# Mutating a minibinder against a bacterial restriction endonuclease

Target sequence: MYSALPRSSSERIDNIGGRELGKCWESLIVEACKGAPGYKPALRVGGDEPCDLRLGQYAIDTKYRIGSGDSGTLKKFKDYGGLLRDKGYTPILLFLRKDNLPAAITACKNGGWEIYTEQASFDFVREKCGFDIKNYLTTKARSYLLTRLSGLASGL

Starting binder sequence: DEEEEEEEEEELRRQMRLAIILIEAYISDYEDSDDREEKRFTRRLERLKDRLIDLLEDDDPDLEDVIDLLSRTERYIMRFEESR

Predicted structure:
């Protein structure tokens, strides 16, 4: 059983940590955009979910980082972009990281995805939704420290 | 009380994930910097991120260690912001 073997930091990010961080990134984007005009939840087509949310003409998918992908997975990136365009959407990919697998980026571009990474992703959300994610996270970090120092969570 | 500890652990895990995303945003801002202070900031943030990932992957982390690491991360970021 190989699940107990040590892994490098990059492998951990690409495996278990990446899944949890990807969900966090997705939730952050969805929460930031819920209040914006034209928000709709994820699009589902059959058993597939080609994007995580919609905003007017945009169909937005979110990724922390794509570090791997076989040819079938890369074909899915291309096919989903086409599907979204066929439904009248402009497909948008918001990556948190810039160090994505080049073949995956190529597949997304071939599928017609407009790709944003790092600051460009934060800028997209601020421009389209009026929500400054960096400021929110900075403010939340300060609020957390004040809450713990005050002992708010643990009376006894 | 077991239920209160489980809720606290889940909240702390959420805070660790948010802290990692915040760290990524800061590292992105300064990744091409030639300034010595900004380079030290990103290097320290990389180490804090690695430790947060280690705790996030731990099935049964010491919650005091998590709280200490989150507090150190917040204070370090706030001090950098205030020194700007």

The target was a bacterial restriction endonuclease, and the binder was a three-helix protein of 84 residues. The site combined hydrophobic helical surfaces, including target L21, C24, L137 and L145, with charged residues such as R12, R97, K134 and R148. The binder's first helix made most of the starting contacts.

All structures and binding effects described here were computed, not measured. Each round mutated the best design so far, called the template, and was compared with it.

## Round 1: R14K

The R14K form of the binder was predicted to grip the target about as tightly as the template. Both arginine and lysine placed a positive charge near target K140, so any repulsion presumably remained. The mutation was not kept.

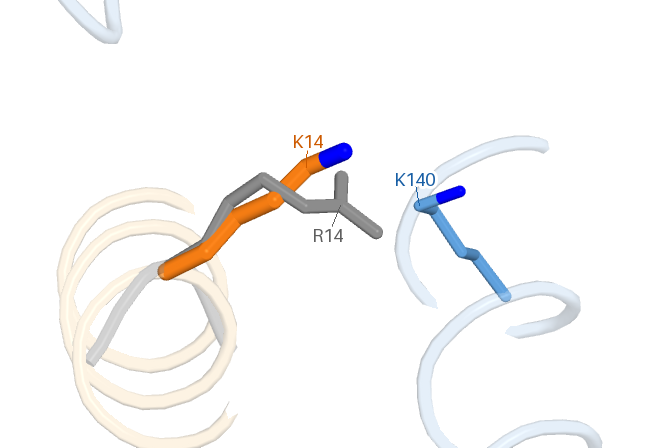
R14K is shown beside target K140, with the old side chain gray, the new one orange and the target blue. Each close-up shows one of several predicted models, with close polar atoms joined by dashes; the discussion ignores those that don't recur across predictions.

## Round 2: L18G, E24A, D54E and E81D

This variant's affinity was estimated to be far lower than the template's, and it could not be placed reliably on the target. Binder L18 had rested against target C24, L28, L137 and K140, while binder E24 had hydrogen-bonded to target Y64 and formed a salt bridge with R97. Glycine and alanine cannot replace those side chains, and glycine also tends to destabilize helices. The two acidic swaps were chemically milder, but no mutation could be blamed individually.

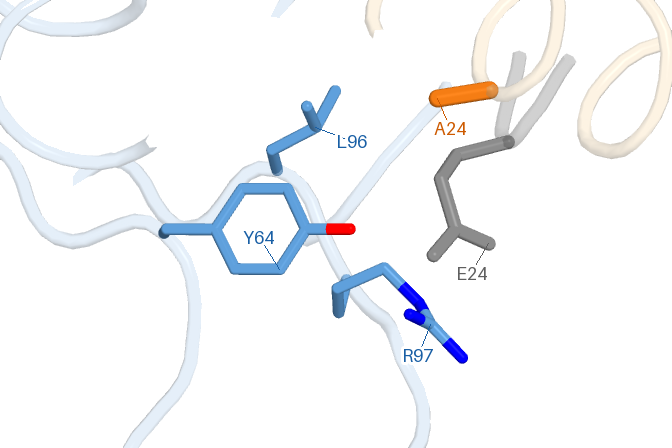
E24A is shown with target Y64, L96 and R97.

## Round 3: A25D

The predicted change in binding for A25D was a large decrease, with no dependable model of the complex. Binder A25 had fitted against target F122 and K134. Although aspartate might seem a good partner for that lysine, the space probably could not accommodate a larger, charged group.

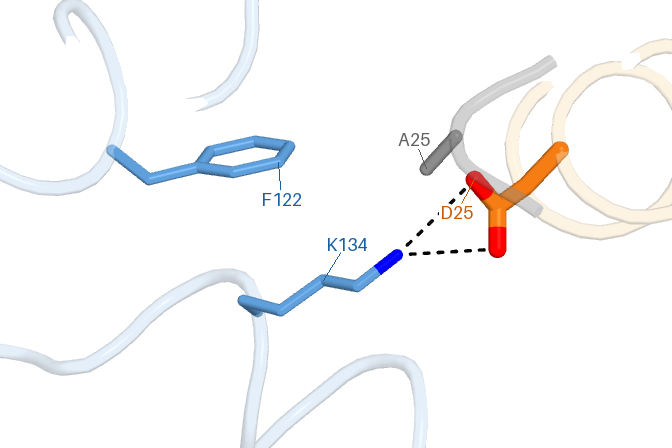
A25D is shown with target F122 and K134.

## Round 4: I21L

With I21L, modelled binding appeared greatly enhanced. The isoleucine had touched target C24, W25, L28 and L96, and leucine traded W25 for L137. The whole binder also shifted. Its E11 gained a hydrogen bond to target Y144 and a salt bridge with R148, and its Q15 moved from target Y144 to L145, while binder L12 and L18 lost contacts.

Leucine branches one carbon farther from the backbone than isoleucine, which may have let the helix settle better into this hydrophobic pocket. The variant became the template.

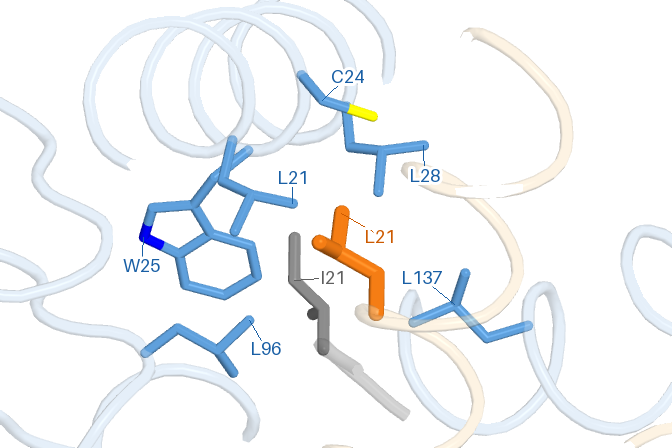
Binder I21L is shown among target L21, C24, W25, L28, L96 and L137.

## Round 5: L12Y, E24D, A25V and I77L

This form was predicted to hold the target far less tightly. Binder D24 still bonded to target Y64 and R97 but no longer reached L96. Valine at position 25 met target F122 and K134, whereas the template's alanine lay against L137. Binder Y12 found no stable partner, and L77 leaned on target R142.

Some contacts formed elsewhere, but the salt bridge from binder E11 to target R148 was lost. Crowding at position 25 was one possible cause among the four mutations.

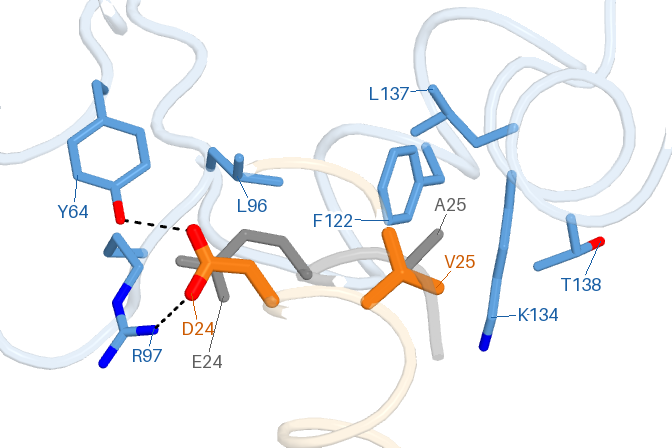
E24D and A25V are shown with target Y64, L96, R97, F122, K134, L137 and T138.

## Round 6: A25T

The A25T variant's estimated affinity fell far below the template's. Threonine kept the contact with target L137 and added F122, yet binder E11, R17 and L18 each lost an interaction. Together with the aspartate and valine variants, this suggested that position 25 needed to stay small for the helix to seat properly. Touching more of the target locally can come at a cost farther away.

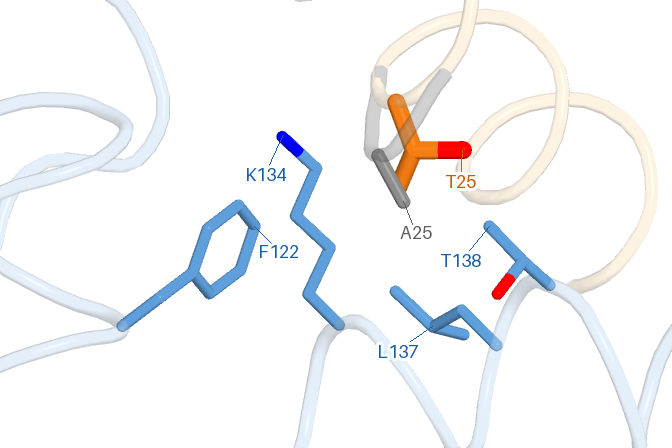
A25T is shown with target F122, K134, L137 and T138.

## Round 7: Q15D, L22D, Y26V and E57Q

These mutations brought a large drop in predicted binding and left the binder's position uncertain. Binder Q15 had touched target L145, and binder L22 had covered target L137, T138 and R142, so both aspartates would have put charge beside hydrophobic surface. Y26V removed the hydroxyl that bonded to target R142, and E57Q removed a negative charge near target R12. Any of these could have contributed.

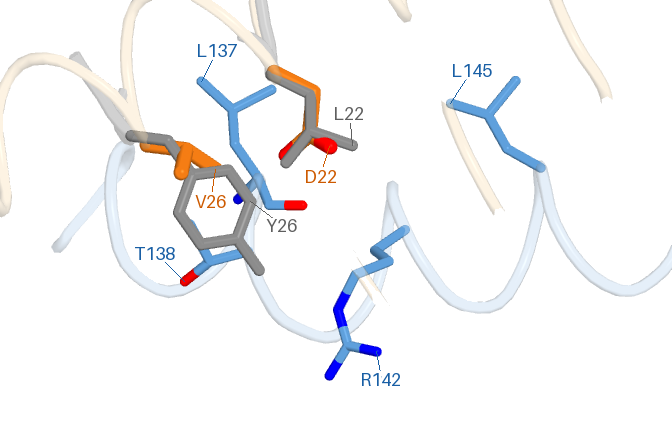
L22D and Y26V are laid onto the earlier design's pose, beside target L137, T138, R142 and L145.

## Round 8: D29Q

In the presence of D29Q, computed binding appeared essentially unaffected. Glutamine gave up the salt bridge with target K134 and only grazed that residue and T138, while binder S28 gained hydrogen bonds to target E118. Either the bridge contributed little or the new contacts made up for it. The template kept D29.

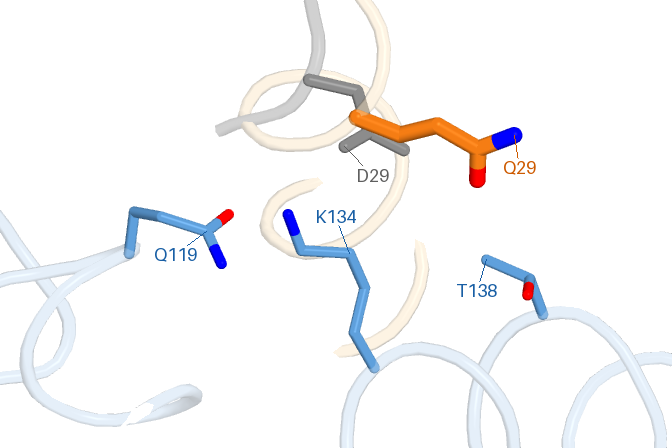
D29Q is shown with target Q119, K134 and T138.

## Round 9: Q15R, L21D, R44I and L56I

This form was expected to grip much less tightly, and no reliable binding arrangement emerged. L21D introduced a charge where leucine had nestled among target C24, L28, L96 and L137. Burying a carboxylate without a partner is costly, making it the likeliest cause. However, Q15R also added charge beside target L145, and L56I reshaped a residue touching target G17 and L21. Binder R44 had made no lasting contact.

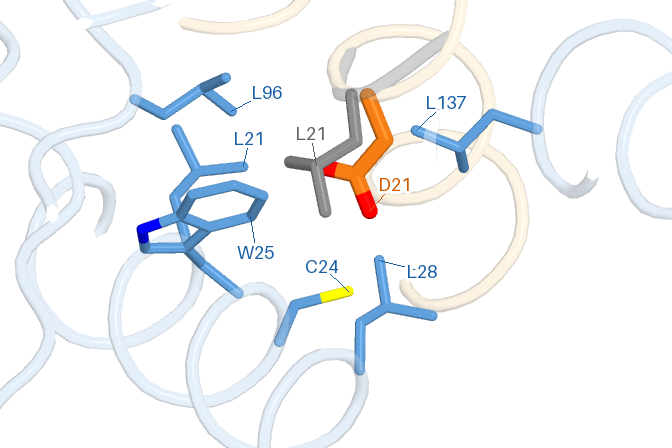
Binder L21D is laid onto the earlier design's pose, among target L21, C24, W25, L28, L96 and L137.

## Round 10: E11D, L18N, E31D and D54E

Affinity was estimated to be far lower than the template's. Binder L18 had lain against target A141, Y144 and L145, whereas the polar asparagine only brushed C24. The shortened binder D11 lost target Y144 and R148, and binder E54 no longer formed a salt bridge with target R12. Binder D31 kept its bridge with target K98. The lost hydrophobic contact and ion pairs plausibly both mattered.

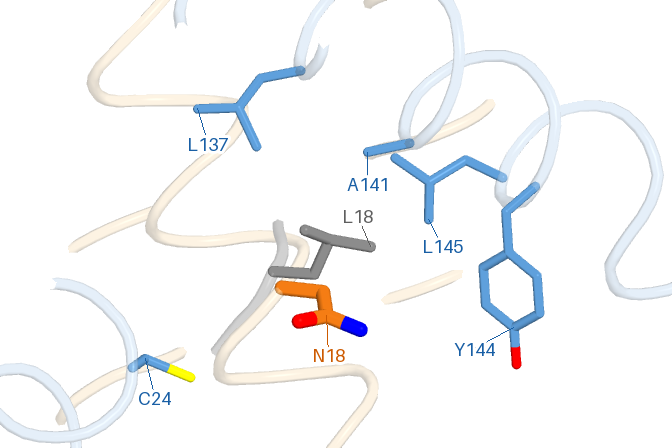
L18N is shown with target C24, L137, A141, Y144 and L145.

## Round 11: Q15L

The predicted change in binding for Q15L was an increase. Glutamine had touched only target L145, while leucine spread across Y144, L145 and R148. A nonpolar side chain probably suited this surface of aromatic ring, leucine and arginine stem. The gain came despite binder E11 losing its hydrogen bond to target Y144 and binder L18 leaving target L145. Q15L joined the template.

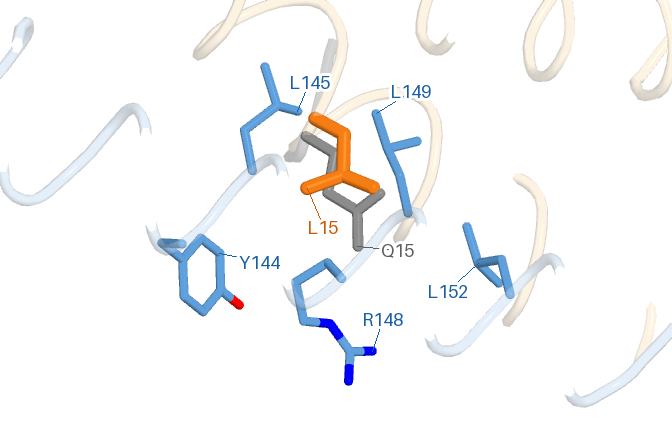
Q15L is shown with target Y144, L145, R148, L149 and L152.

## Round 12: E9L, R17A, S28I and L70Y

With these mutations, modelled binding appeared enhanced. Binder L70 had reached only target L149, but tyrosine also covered L145 and L146 and hydrogen-bonded to the backbone of R142. Binder A17 gave up a salt bridge with target E20 while staying against target L21 and C24. Binder I28 lay against target E118 and Q119, without serine's hydrogen bonds to Q119 and K134. Position 9 had no persistent contact in either form.

The tyrosine offered an appealing explanation, though it was not tested alone. All four mutations were carried forward.

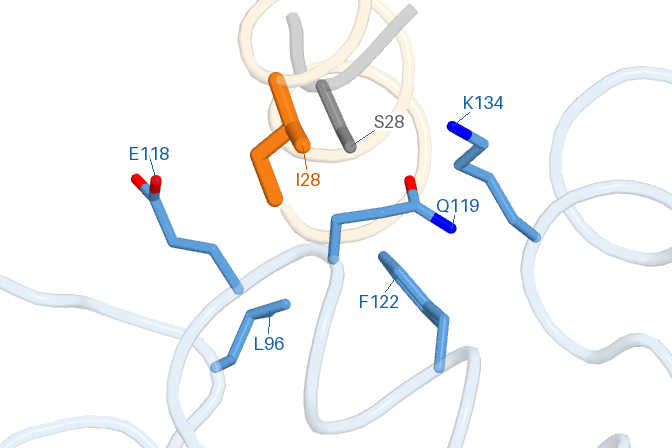
S28I is shown with target L96, E118, Q119, F122 and K134.

## Round 13: L22I

The L22I form was predicted to grip about as tightly as the template. Isoleucine retained target L137 and R142 and added A141, while binder L15, L18 and A19 lost contacts with target Y144 or L145. The gains and losses may have balanced, and leucine stayed.

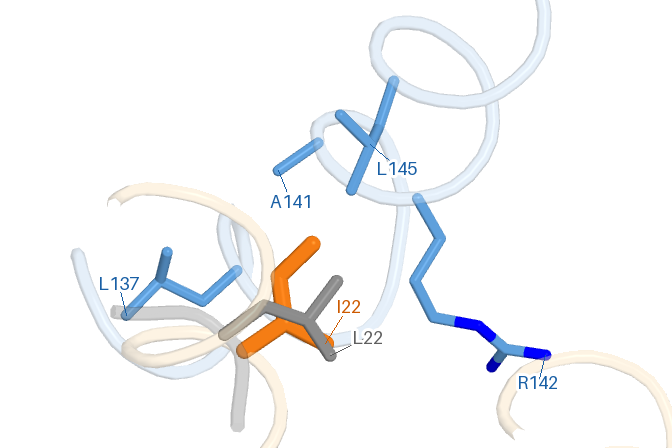
L22I is shown with target L137, A141, R142 and L145.

## Round 14: E11Q

The E11Q variant's estimated affinity was close to the template's. A hydrogen bond to target R148 replaced the salt bridge, suggesting that a neutral polar group of the same reach was enough. E11 was retained.

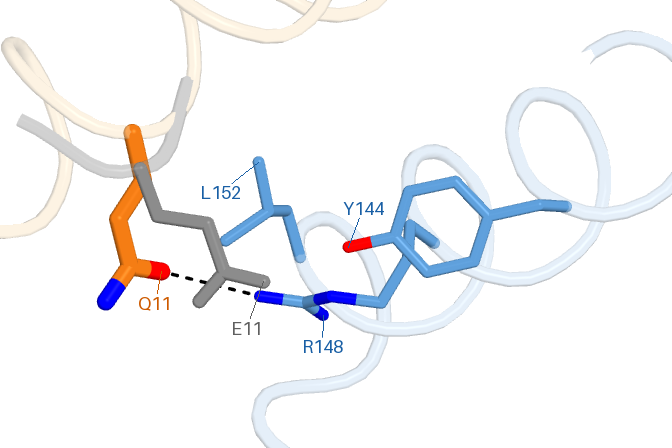
E11Q is shown with target Y144, R148 and L152.

## Round 15: I28S

I28S made no appreciable difference to predicted binding. The restored serine still touched target E118 and exchanged the contact with Q119 for a hydrogen bond to K134. This reversal suggested that S28I had contributed little to the gain in round 12. The template kept isoleucine.

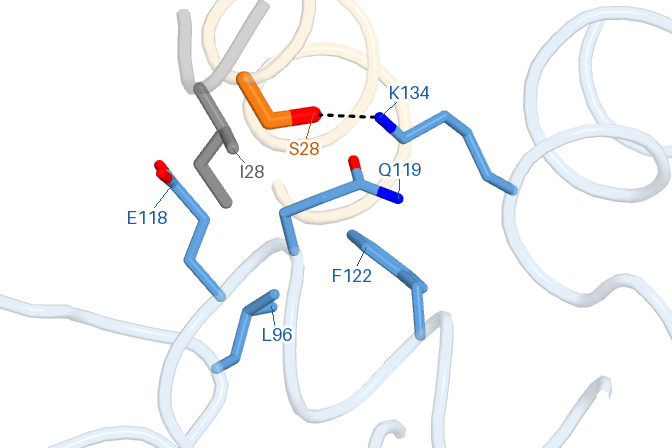
I28S is shown with target L96, E118, Q119, F122 and K134.

## Round 16: L21R, L22T, E57D and Y70L

Computed binding appeared greatly diminished with this set. Binder R21 entered the hydrophobic pocket and hydrogen-bonded to the backbone of target L21, but that probably could not repay the burial of its charge. Binder T22 bonded to the backbone of target L137 and lost R142, while binder D57 left target R12 for N15 and G17. Y70L reduced the tyrosine's broad contact to target L149 alone. These effects could not be separated.

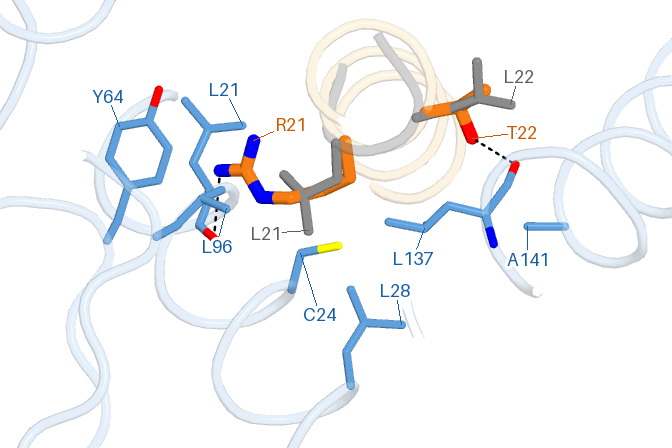
Binder L21R and L22T are shown with target L21, C24, L28, Y64, L96, L137 and A141.

## Round 17: I28L

The I28L form was expected to hold the target about as tightly as the template. Leucine kept target E118 and touched F122 instead of Q119. With serine, isoleucine and leucine faring alike, this position seemed tolerant. The mutation was not adopted.

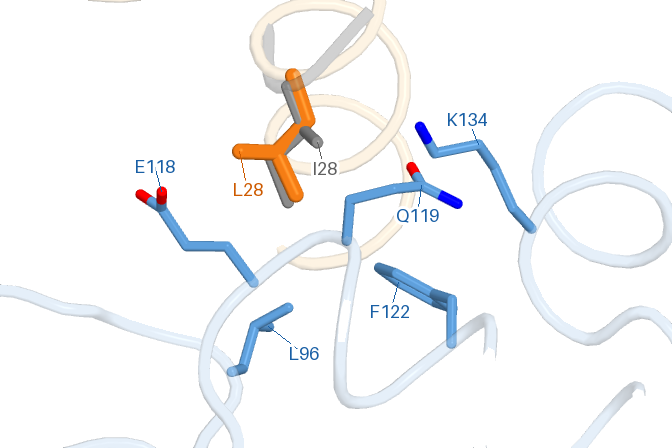
I28L is shown with target L96, E118, Q119, F122 and K134.

## Round 18: I53V

Estimated affinity for I53V stayed near the template's. Valine still rested against target I13, so isoleucine's extra carbon apparently added little. The template was unchanged.

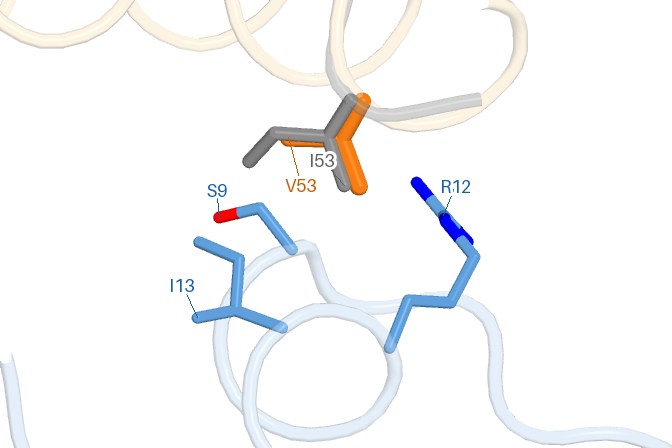
I53V is shown with target S9, R12 and I13.

## Round 19: L22I, Y26D, D50A and I67K

The predicted change for this set was a large decrease in binding. Binder D26 formed a salt bridge with target R142 but lost the tyrosine's contact and backbone hydrogen bond with T138. D50A removed a hydrogen bond to target S9, and I67K replaced a hydrophobic contact with target L149 by a faint one with L156. Since L22I alone had been neutral, the loss probably involved one or more of the other three.

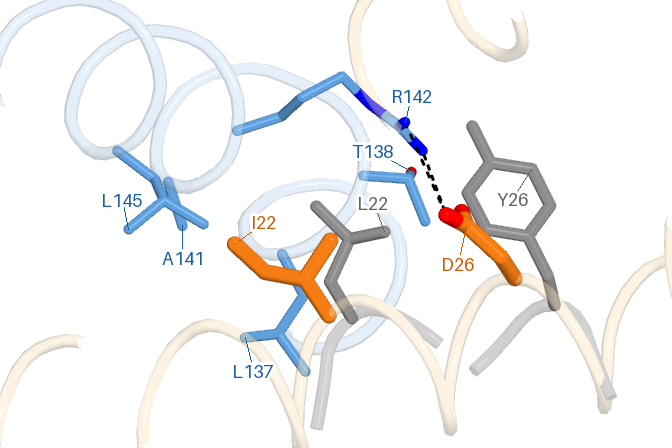
L22I and Y26D are shown with target L137, T138, A141, R142 and L145.

## The resulting design

The best design was the template from round 12, carrying E9L, Q15L, R17A, I21L, S28I and L70Y. It was predicted to bind far better than the starting binder, and its interface was modelled with confidence.

Final binder sequence: DEEEEEEELEELRRLMALAILLIEAYIIDYEDSDDREEKRFTRRLERLKDRLIDLLEDDDPDLEDVIDLYSRTERYIMRFEESR

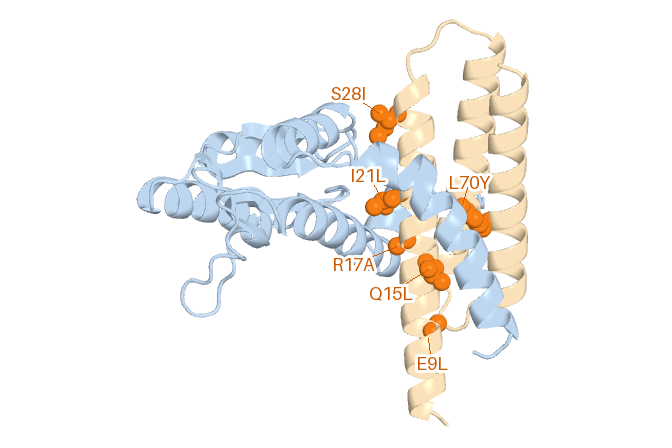
The final complex is shown with the target pale blue, the binder pale orange and the side chains that differ from the start as orange spheres.

## What this target wants from a binder

The predictions favored a hydrophobic face along the binder's first helix. The clearest evidence supported leucine at position 21, in the pocket around target C24, L96 and L137, leucine at 15 against target Y144 and L145, and a small alanine at 25. Position 22 accepted leucine or isoleucine.

Evidence from combined mutations, which was less certain, favored leucine at binder position 18, tyrosines at 26 and 70, and glutamate at 24 facing target Y64 and R97. Binder positions 11, 14, 28, 29 and 53 tolerated the single substitutions tried, including two that removed salt bridges.

The predictions argued against enlarging binder residue 25 and, more tentatively, against charge at 15, 21 or 22 or loss of the hydrophobic side chain at 18. New polar contacts did not rescue variants that disturbed this hydrophobic face.